The binder, a nanobody, covers a small surface on archaeal 30S ribosomal protein S15: the end of one helix, a short loop and part of the next helix, where acidic side chains surround a hydrophobic patch. Every structure and every effect on binding described here is computed, not measured.

Target: MARWKTGKRPSKGRRPPAQPQKRIKKLNESRQVHFKYDLSRILSETDLEEGQKNSLTASLLVISTRRGIAEAKEYLKGKVEDGVIDESLYDKITSLLDRYSKWR

Starting binder: QVQLQESGGGLVQPGGSLRLSCAASGSDTRFSQMGWYRQDPGKGRELVALITRAGGIKYAGSVKGRFTISRDNAKNTVYLEMSSLKPEDTAVYYCNAERFRVKYPRTDFWGQGTQVTVSS

Co-folded model of the target and the binder:
Amino acid sequence: MARWKTGKRPSKGRRPPAQPQKRIKKLNESRQVHFKYDLSRILSETDLEEGQKNSLTASLLVISTRRGIAEAKEYLKGKVEDGVIDESLYDKITSLLDRYSKWR
Amino acid sequence: QVQLQESGGGLVQPGGSLRLSCAASGSDTRFSQMGWYRQDPGKGRELVALITRAGGIKYAGSVKGRFTISRDNAKNTVYLEMSSLKPEDTAVYYCNAERFRVKYPRTDFWGQGTQVTVSS
């Protein structure tokens, strides 16, 4: 008796079709150089020490490319709460993050 | 539900030194900024010094080089070390503490004040 009736086509190893992935906004890596430049201009207008500027820049780049824009904004909120940056600087940097973001 | 308690004021001769302390107690004492203001009778309060939780400092020009602000975040306490005191420094000194929040009004608190008198 033929076994076609069982449908045995085990596609072993075949995964079901992927479910729609949740998209996350991240920094657009192809524009990262321009983001860094614009960020450095924003920070140059502040009284922050160079070490603080460098730390903010490095942290923003890592967080926004690896985790997302939302997480980078949460990092910045903590910096407002610690008195590192004021709300005006927070607004400028978050606007810059949004300008250079991309869905992934 | 926050209380600020100043101490360390008093009478001192010109050229002398004093150390003010302000300890915060109550709920949610993680302040973004603490500082000192002073007030002469019949005048408004003027800034003396500010310090942020991250260690950023600002002084009024009249006290630069003579006063030092510091804070202990673990104790929720701010200090003002005053040296080379002048009669013009005579005032009530008030402790201030603020929280900064994105997209929310700032919340601030004041102590009751401590008198500093610089006089012969």

Numbering is sequential along each chain. The binder's CDR1 and CDR2 loops meet the target's Glu81, Asp82 and Gly83, while CDR3 reaches from Lys77 and Val80 across to Glu87, Tyr90 and Asp91. Each mutant carries swaps in the binder and is compared with the parent, the best design so far.

Following the swap of arginine 101 to lysine in CDR3, the modelled complex is about equally stable. Arginine only grazes the target's Glu87, and lysine, also positive, grazes Glu81 and Glu87, so little seems at stake. The parent stays.

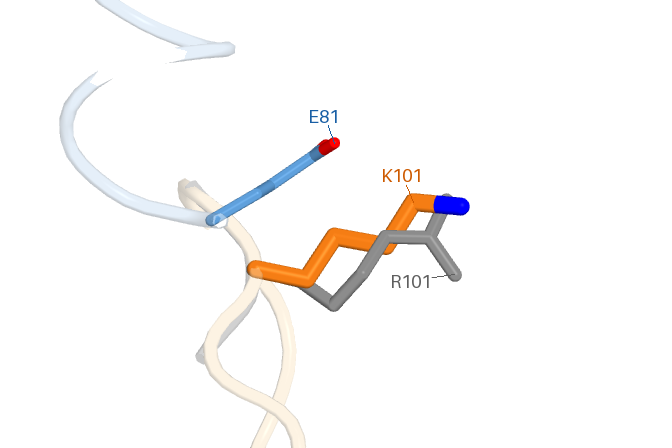
Arginine 101 to lysine near the target's Glu81, with the old side chain gray, the new one orange and target residues blue. Only one of the repeated predictions is pictured each time, with dashes for its possible hydrogen bonds; some don't hold up in repeat predictions, and the text doesn't count them.

When it comes to serine 32 to aspartate in CDR1, predicted binding gets far worse. Serine hydrogen-bonds to the backbone of the target's Glu81, whereas the mutant has no reliable placement. Aspartate cannot ordinarily donate a hydrogen bond, and its charge probably suits this acidic surface poorly.

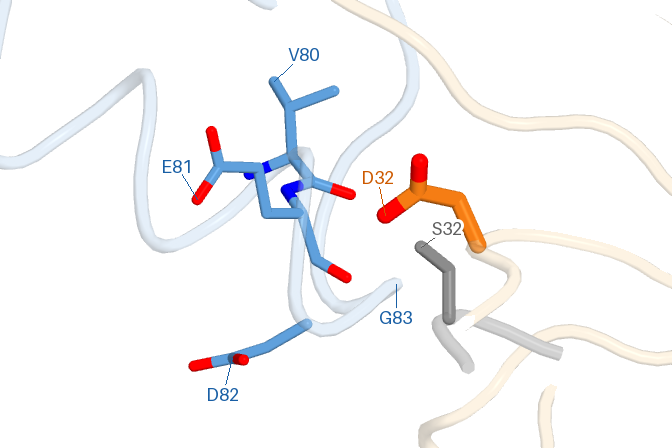
Serine 32 to aspartate, with target residues Val80 to Gly83.

With alanine 54 to tyrosine introduced in CDR2, predicted affinity falls sharply. Alanine rests against the target's Asp82, and their backbones share a hydrogen bond. No dependable complex emerges with tyrosine, whose ring may be too bulky here.

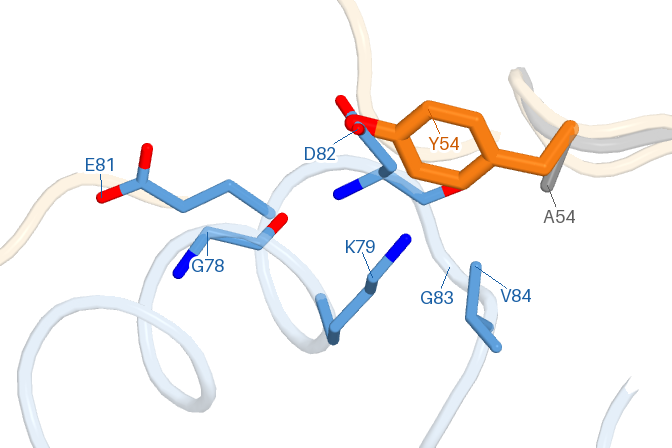
Alanine 54 to tyrosine, overlaid on the parent's pose near the target's Lys79, Asp82 and Val84.

Valine 102 to tyrosine in CDR3 seems to diminish predicted affinity greatly. Valine nestles among the target's Lys77, Val80 and Tyr90, while the mutant's position is uncertain. The patch probably fits a compact hydrophobic group better than a long aromatic one.

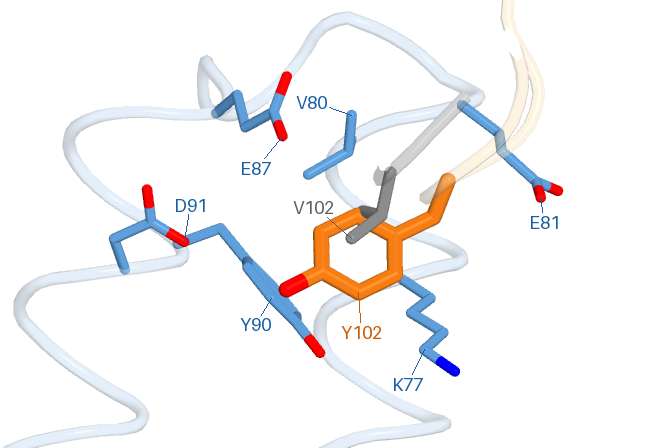
Valine 102 to tyrosine, overlaid on the parent's pose near the target's Lys77, Val80 and Tyr90.

Following arginine 53 to lysine in CDR2 and arginine 101 to histidine, the modelled complex is far less stable, with no trustworthy arrangement. The binder's Arg53 lies against the target's Asp82 and bonds to it backbone to backbone, whereas Arg101 is peripheral. That casts suspicion on position 53, although neither swap is tested alone.

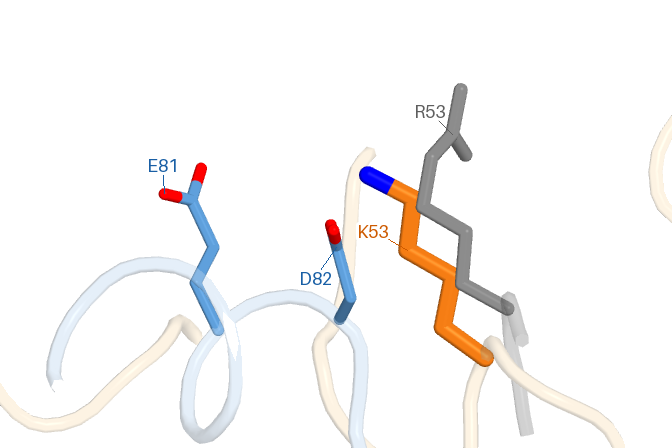
Arginine 53 to lysine, with the target's Glu81 and Asp82.

As for alanine 54 to leucine with lysine 103 to arginine in CDR3, predicted binding gets worse. Leucine still touches the target's Asp82 but loses the backbone bond. Arginine keeps lysine's backbone bond to the target's Glu87 and salt bridge to Asp91, and adds a bridge to Glu87. Bulk at position 54 may again be costly, but the effects cannot be separated.

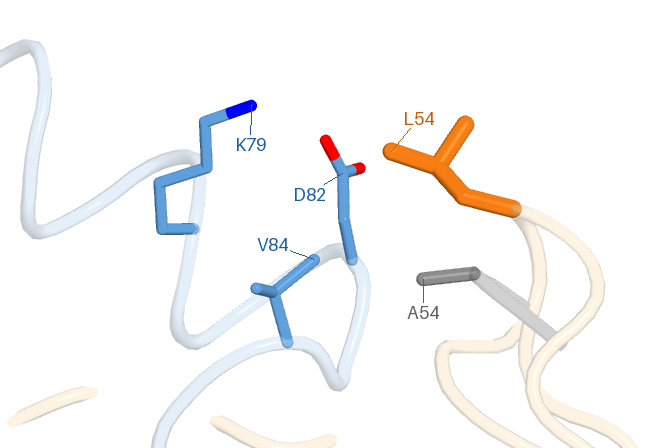
Alanine 54 to leucine, with the target's Lys79, Asp82 and Val84.

With serine 32 to alanine and, in CDR3, phenylalanine 100 to leucine introduced, predicted affinity falls steeply. The pair removes the hydroxyl that bonds to the target's Glu81 and the ring that covers Val80 and Gly83, leaving no convincing pose.

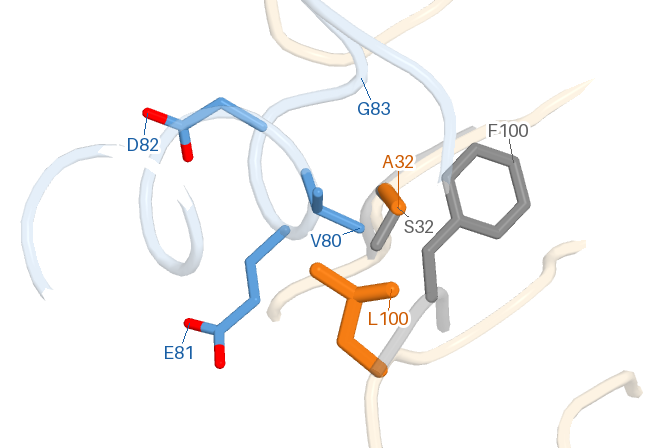
Serine 32 to alanine and phenylalanine 100 to leucine, overlaid on the parent's pose near target residues Val80 to Gly83.

Phenylalanine 100 to leucine alone seems to diminish predicted affinity. Leucine merely brushes the target's Val80 and Glu81, apparently fitting less closely than the ring. The loss is smaller than in the preceding mutant, which implicates alanine 32 there too.

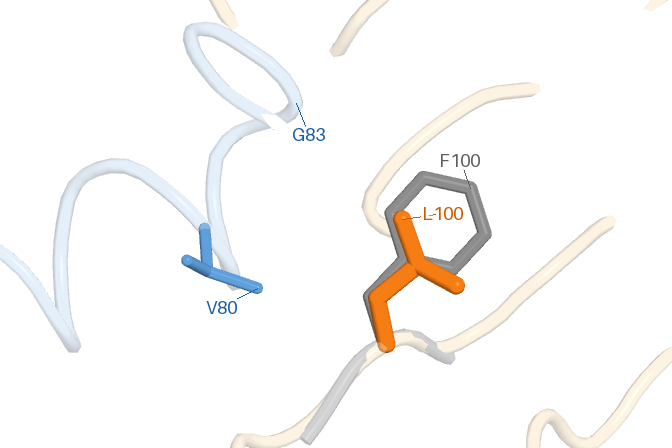
Phenylalanine 100 to leucine, with the target's Val80 and Gly83.

Following serine 32 to asparagine, the modelled complex is much less stable. Asparagine leans on the target's Glu81 and bonds to the Val80 backbone instead. The binder's Phe100 trades Gly83 for Glu87, and its Lys103 loses the backbone bond to Glu87, suggesting that the longer side chain unsettles CDR3.

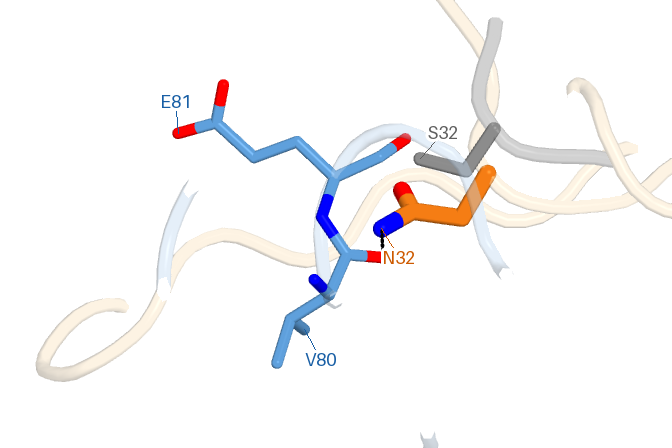
Serine 32 to asparagine, with the target's Val80 and Glu81.

When it comes to arginine 30 to phenylalanine in CDR1 with phenylalanine 100 to asparagine, predicted binding stays about where it was. Position 30 gives up a salt bridge to the target's Asp82 and packs against Glu81, as the binder's Arg101 now does. Asparagine retains contact with Val80 but not Gly83. Gains may offset losses, so neither original residue looks indispensable. The parent is retained.

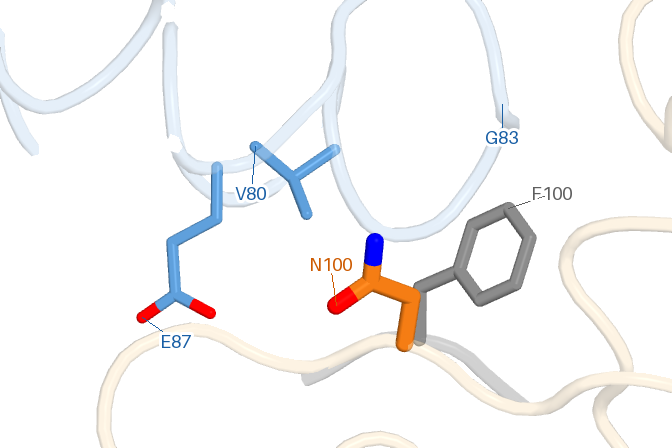
Phenylalanine 100 to asparagine, with the target's Val80, Gly83 and Glu87.

With threonine 52 to asparagine introduced in CDR2, predicted affinity rises. Threonine only rests on the target's Gly83, while asparagine also hydrogen-bonds to its backbone, which glycine leaves accessible. The binder's Lys58 gains a salt bridge to the target's Asp47, though its Ala54 loses the backbone bond to Asp82. The new bonds plausibly outweigh that loss, and this mutant becomes the parent.

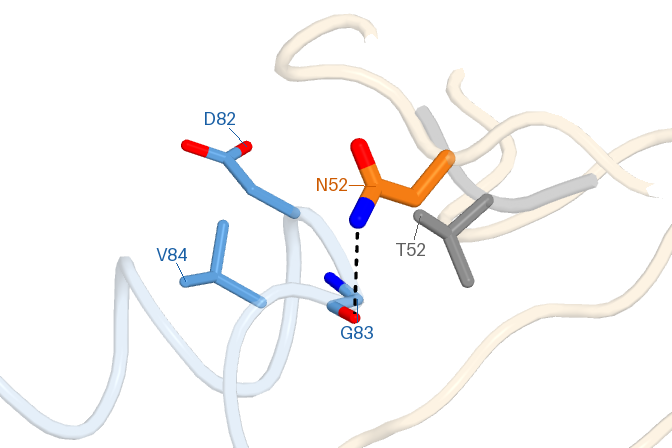
Threonine 52 to asparagine, with the target's Asp82, Gly83 and Val84.

Serine 32 to glycine with asparagine 52 to proline seems to diminish predicted affinity severely. Neither replacement can make the side-chain bonds to the target's Glu81 and Gly83 backbones, and proline may also distort CDR2. No credible complex is found.

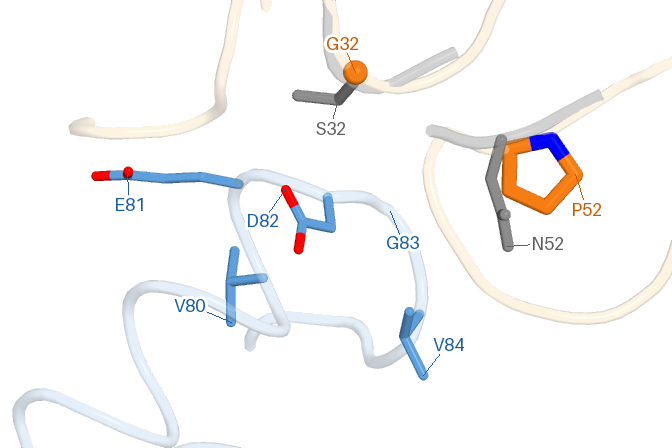
Serine 32 to glycine and asparagine 52 to proline, overlaid on the parent's pose near target residues Val80 to Val84.

Following serine 32 to tyrosine, the modelled complex is far less stable and its geometry uncertain. Tyrosine has a hydroxyl, but probably holds it too far out to reproduce serine's bond to the target's Glu81.

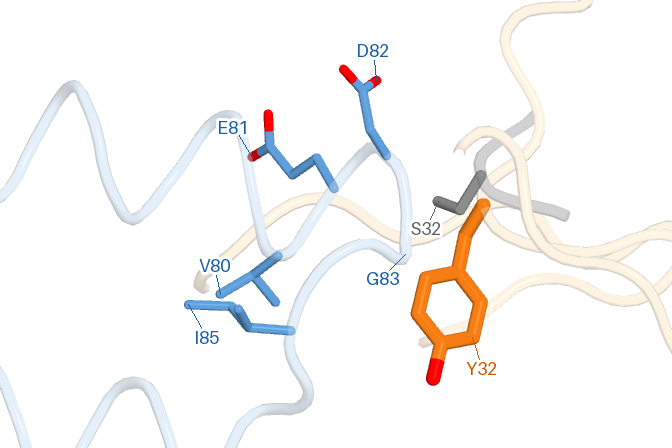
Serine 32 to tyrosine, with target residues Val80 to Gly83 and Ile85.

As for phenylalanine 31 to asparagine in CDR1 with serine 32 to glycine, predicted binding gets far worse, without a reliable pose. The binder's Phe31 has no lasting target contact, so losing the serine hydroxyl is the likelier cause, though phenylalanine may support the loop.

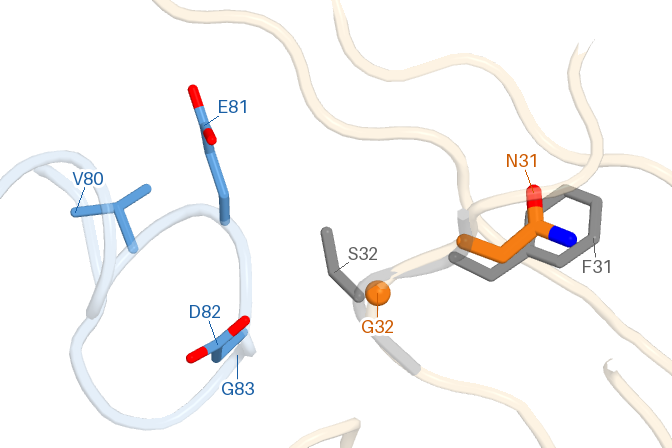
Phenylalanine 31 to asparagine and serine 32 to glycine, overlaid on the parent's pose near target residues Val80 to Gly83.

With glutamate 98 to glutamine and lysine 103 to glycine introduced in CDR3, predicted affinity rises. Position 98 makes no persistent contact before or after. Glycine preserves the backbone bond to the target's Glu87, lysine's only contact in this parent, and the bridge from the binder's Lys58 to Asp47 disappears. These contacts do not explain the gain, and neither swap can be credited alone. Both pass into the new parent.

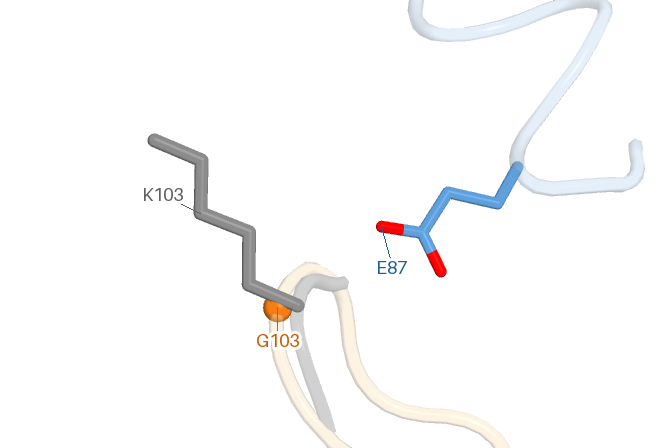
Lysine 103 to glycine, with the target's Glu87.

Arginine 30 to glutamate with asparagine 52 to arginine seems to diminish predicted affinity greatly, and the binder finds no settled position. Glutamate may repel the target's Asp82, the former salt-bridge partner, while arginine may be too long to replace asparagine against Gly83.

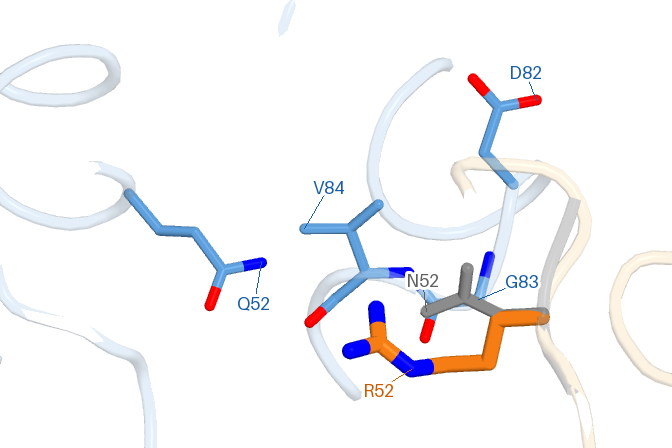
Asparagine 52 to arginine, overlaid on the parent's pose near the target's Asp82, Gly83 and Val84.

Following serine 32 to valine, the modelled complex is much less stable. Valine touches the target's Glu81 but cannot make serine's hydrogen bond. The binder's Phe100 shifts from Gly83 to Glu87 and its Gly103 releases Glu87. Backbone bonds gained from the binder's Ala54 to Asp82 and Val102 to Glu81 apparently fail to compensate.

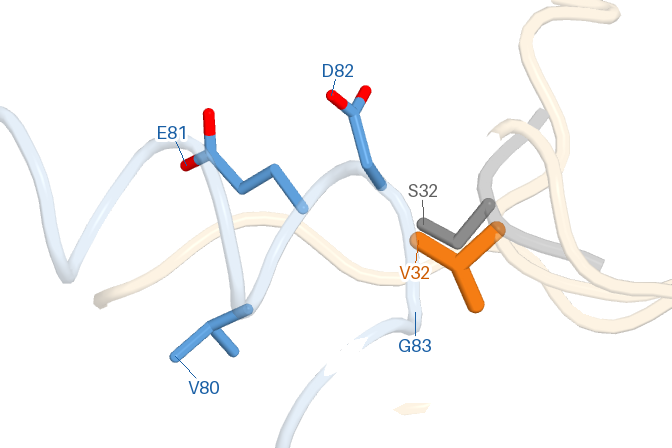
Serine 32 to valine, with target residues Val80 to Gly83.

When it comes to arginine 30 to lysine with glycine 103 to valine, predicted binding gets far worse. Both positions lose their steady contacts, the salt bridge to the target's Asp82 and the backbone bond to Glu87, although the binder's Arg53 now bridges to Asp82. Lysine's shorter reach or valine's stiffer backbone could be responsible.

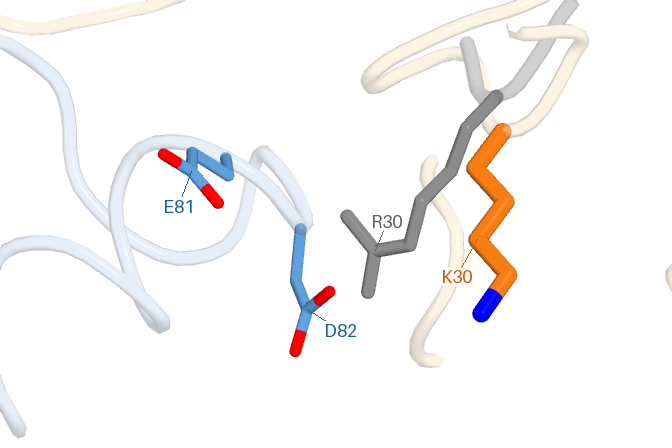
Arginine 30 to lysine, with the target's Glu81 and Asp82.

The best design therefore carries threonine 52 to asparagine, glutamate 98 to glutamine and lysine 103 to glycine. It is predicted to bind far better than the starting binder, with moderate confidence in the interface.

Final binder: QVQLQESGGGLVQPGGSLRLSCAASGSDTRFSQMGWYRQDPGKGRELVALINRAGGIKYAGSVKGRFTISRDNAKNTVYLEMSSLKPEDTAVYYCNAQRFRVGYPRTDFWGQGTQVTVSS

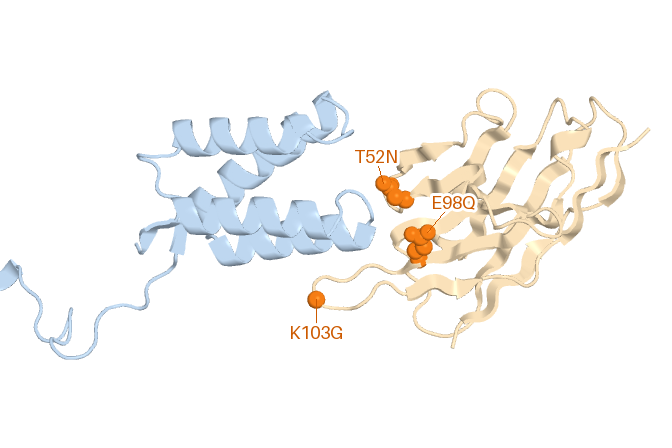
The final complex, with the target pale blue, the binder pale orange and the side chains that differ from the start as orange spheres.

Against this target, the predictions favor short polar side chains that bond to exposed backbone: the binder's Ser32 to Glu81 and its Asn52 to Gly83. Every mutant lacking Ser32 fares far worse. They also favor compact, hydrophobic Val102 against the target's Lys77, Val80 and Tyr90, and phenylalanine over leucine at position 100, covering Val80 and Gly83. The binder's Arg30 and Arg53 engage the target's Asp82, although the former can be replaced in at least one combination. Position 103 holds Glu87 through its backbone, and glycine suffices there alongside Gln98. The changes to avoid are bulk at binder positions 54 and 102, negative charge facing the target's acidic helix end, and any replacement of the serine at 32.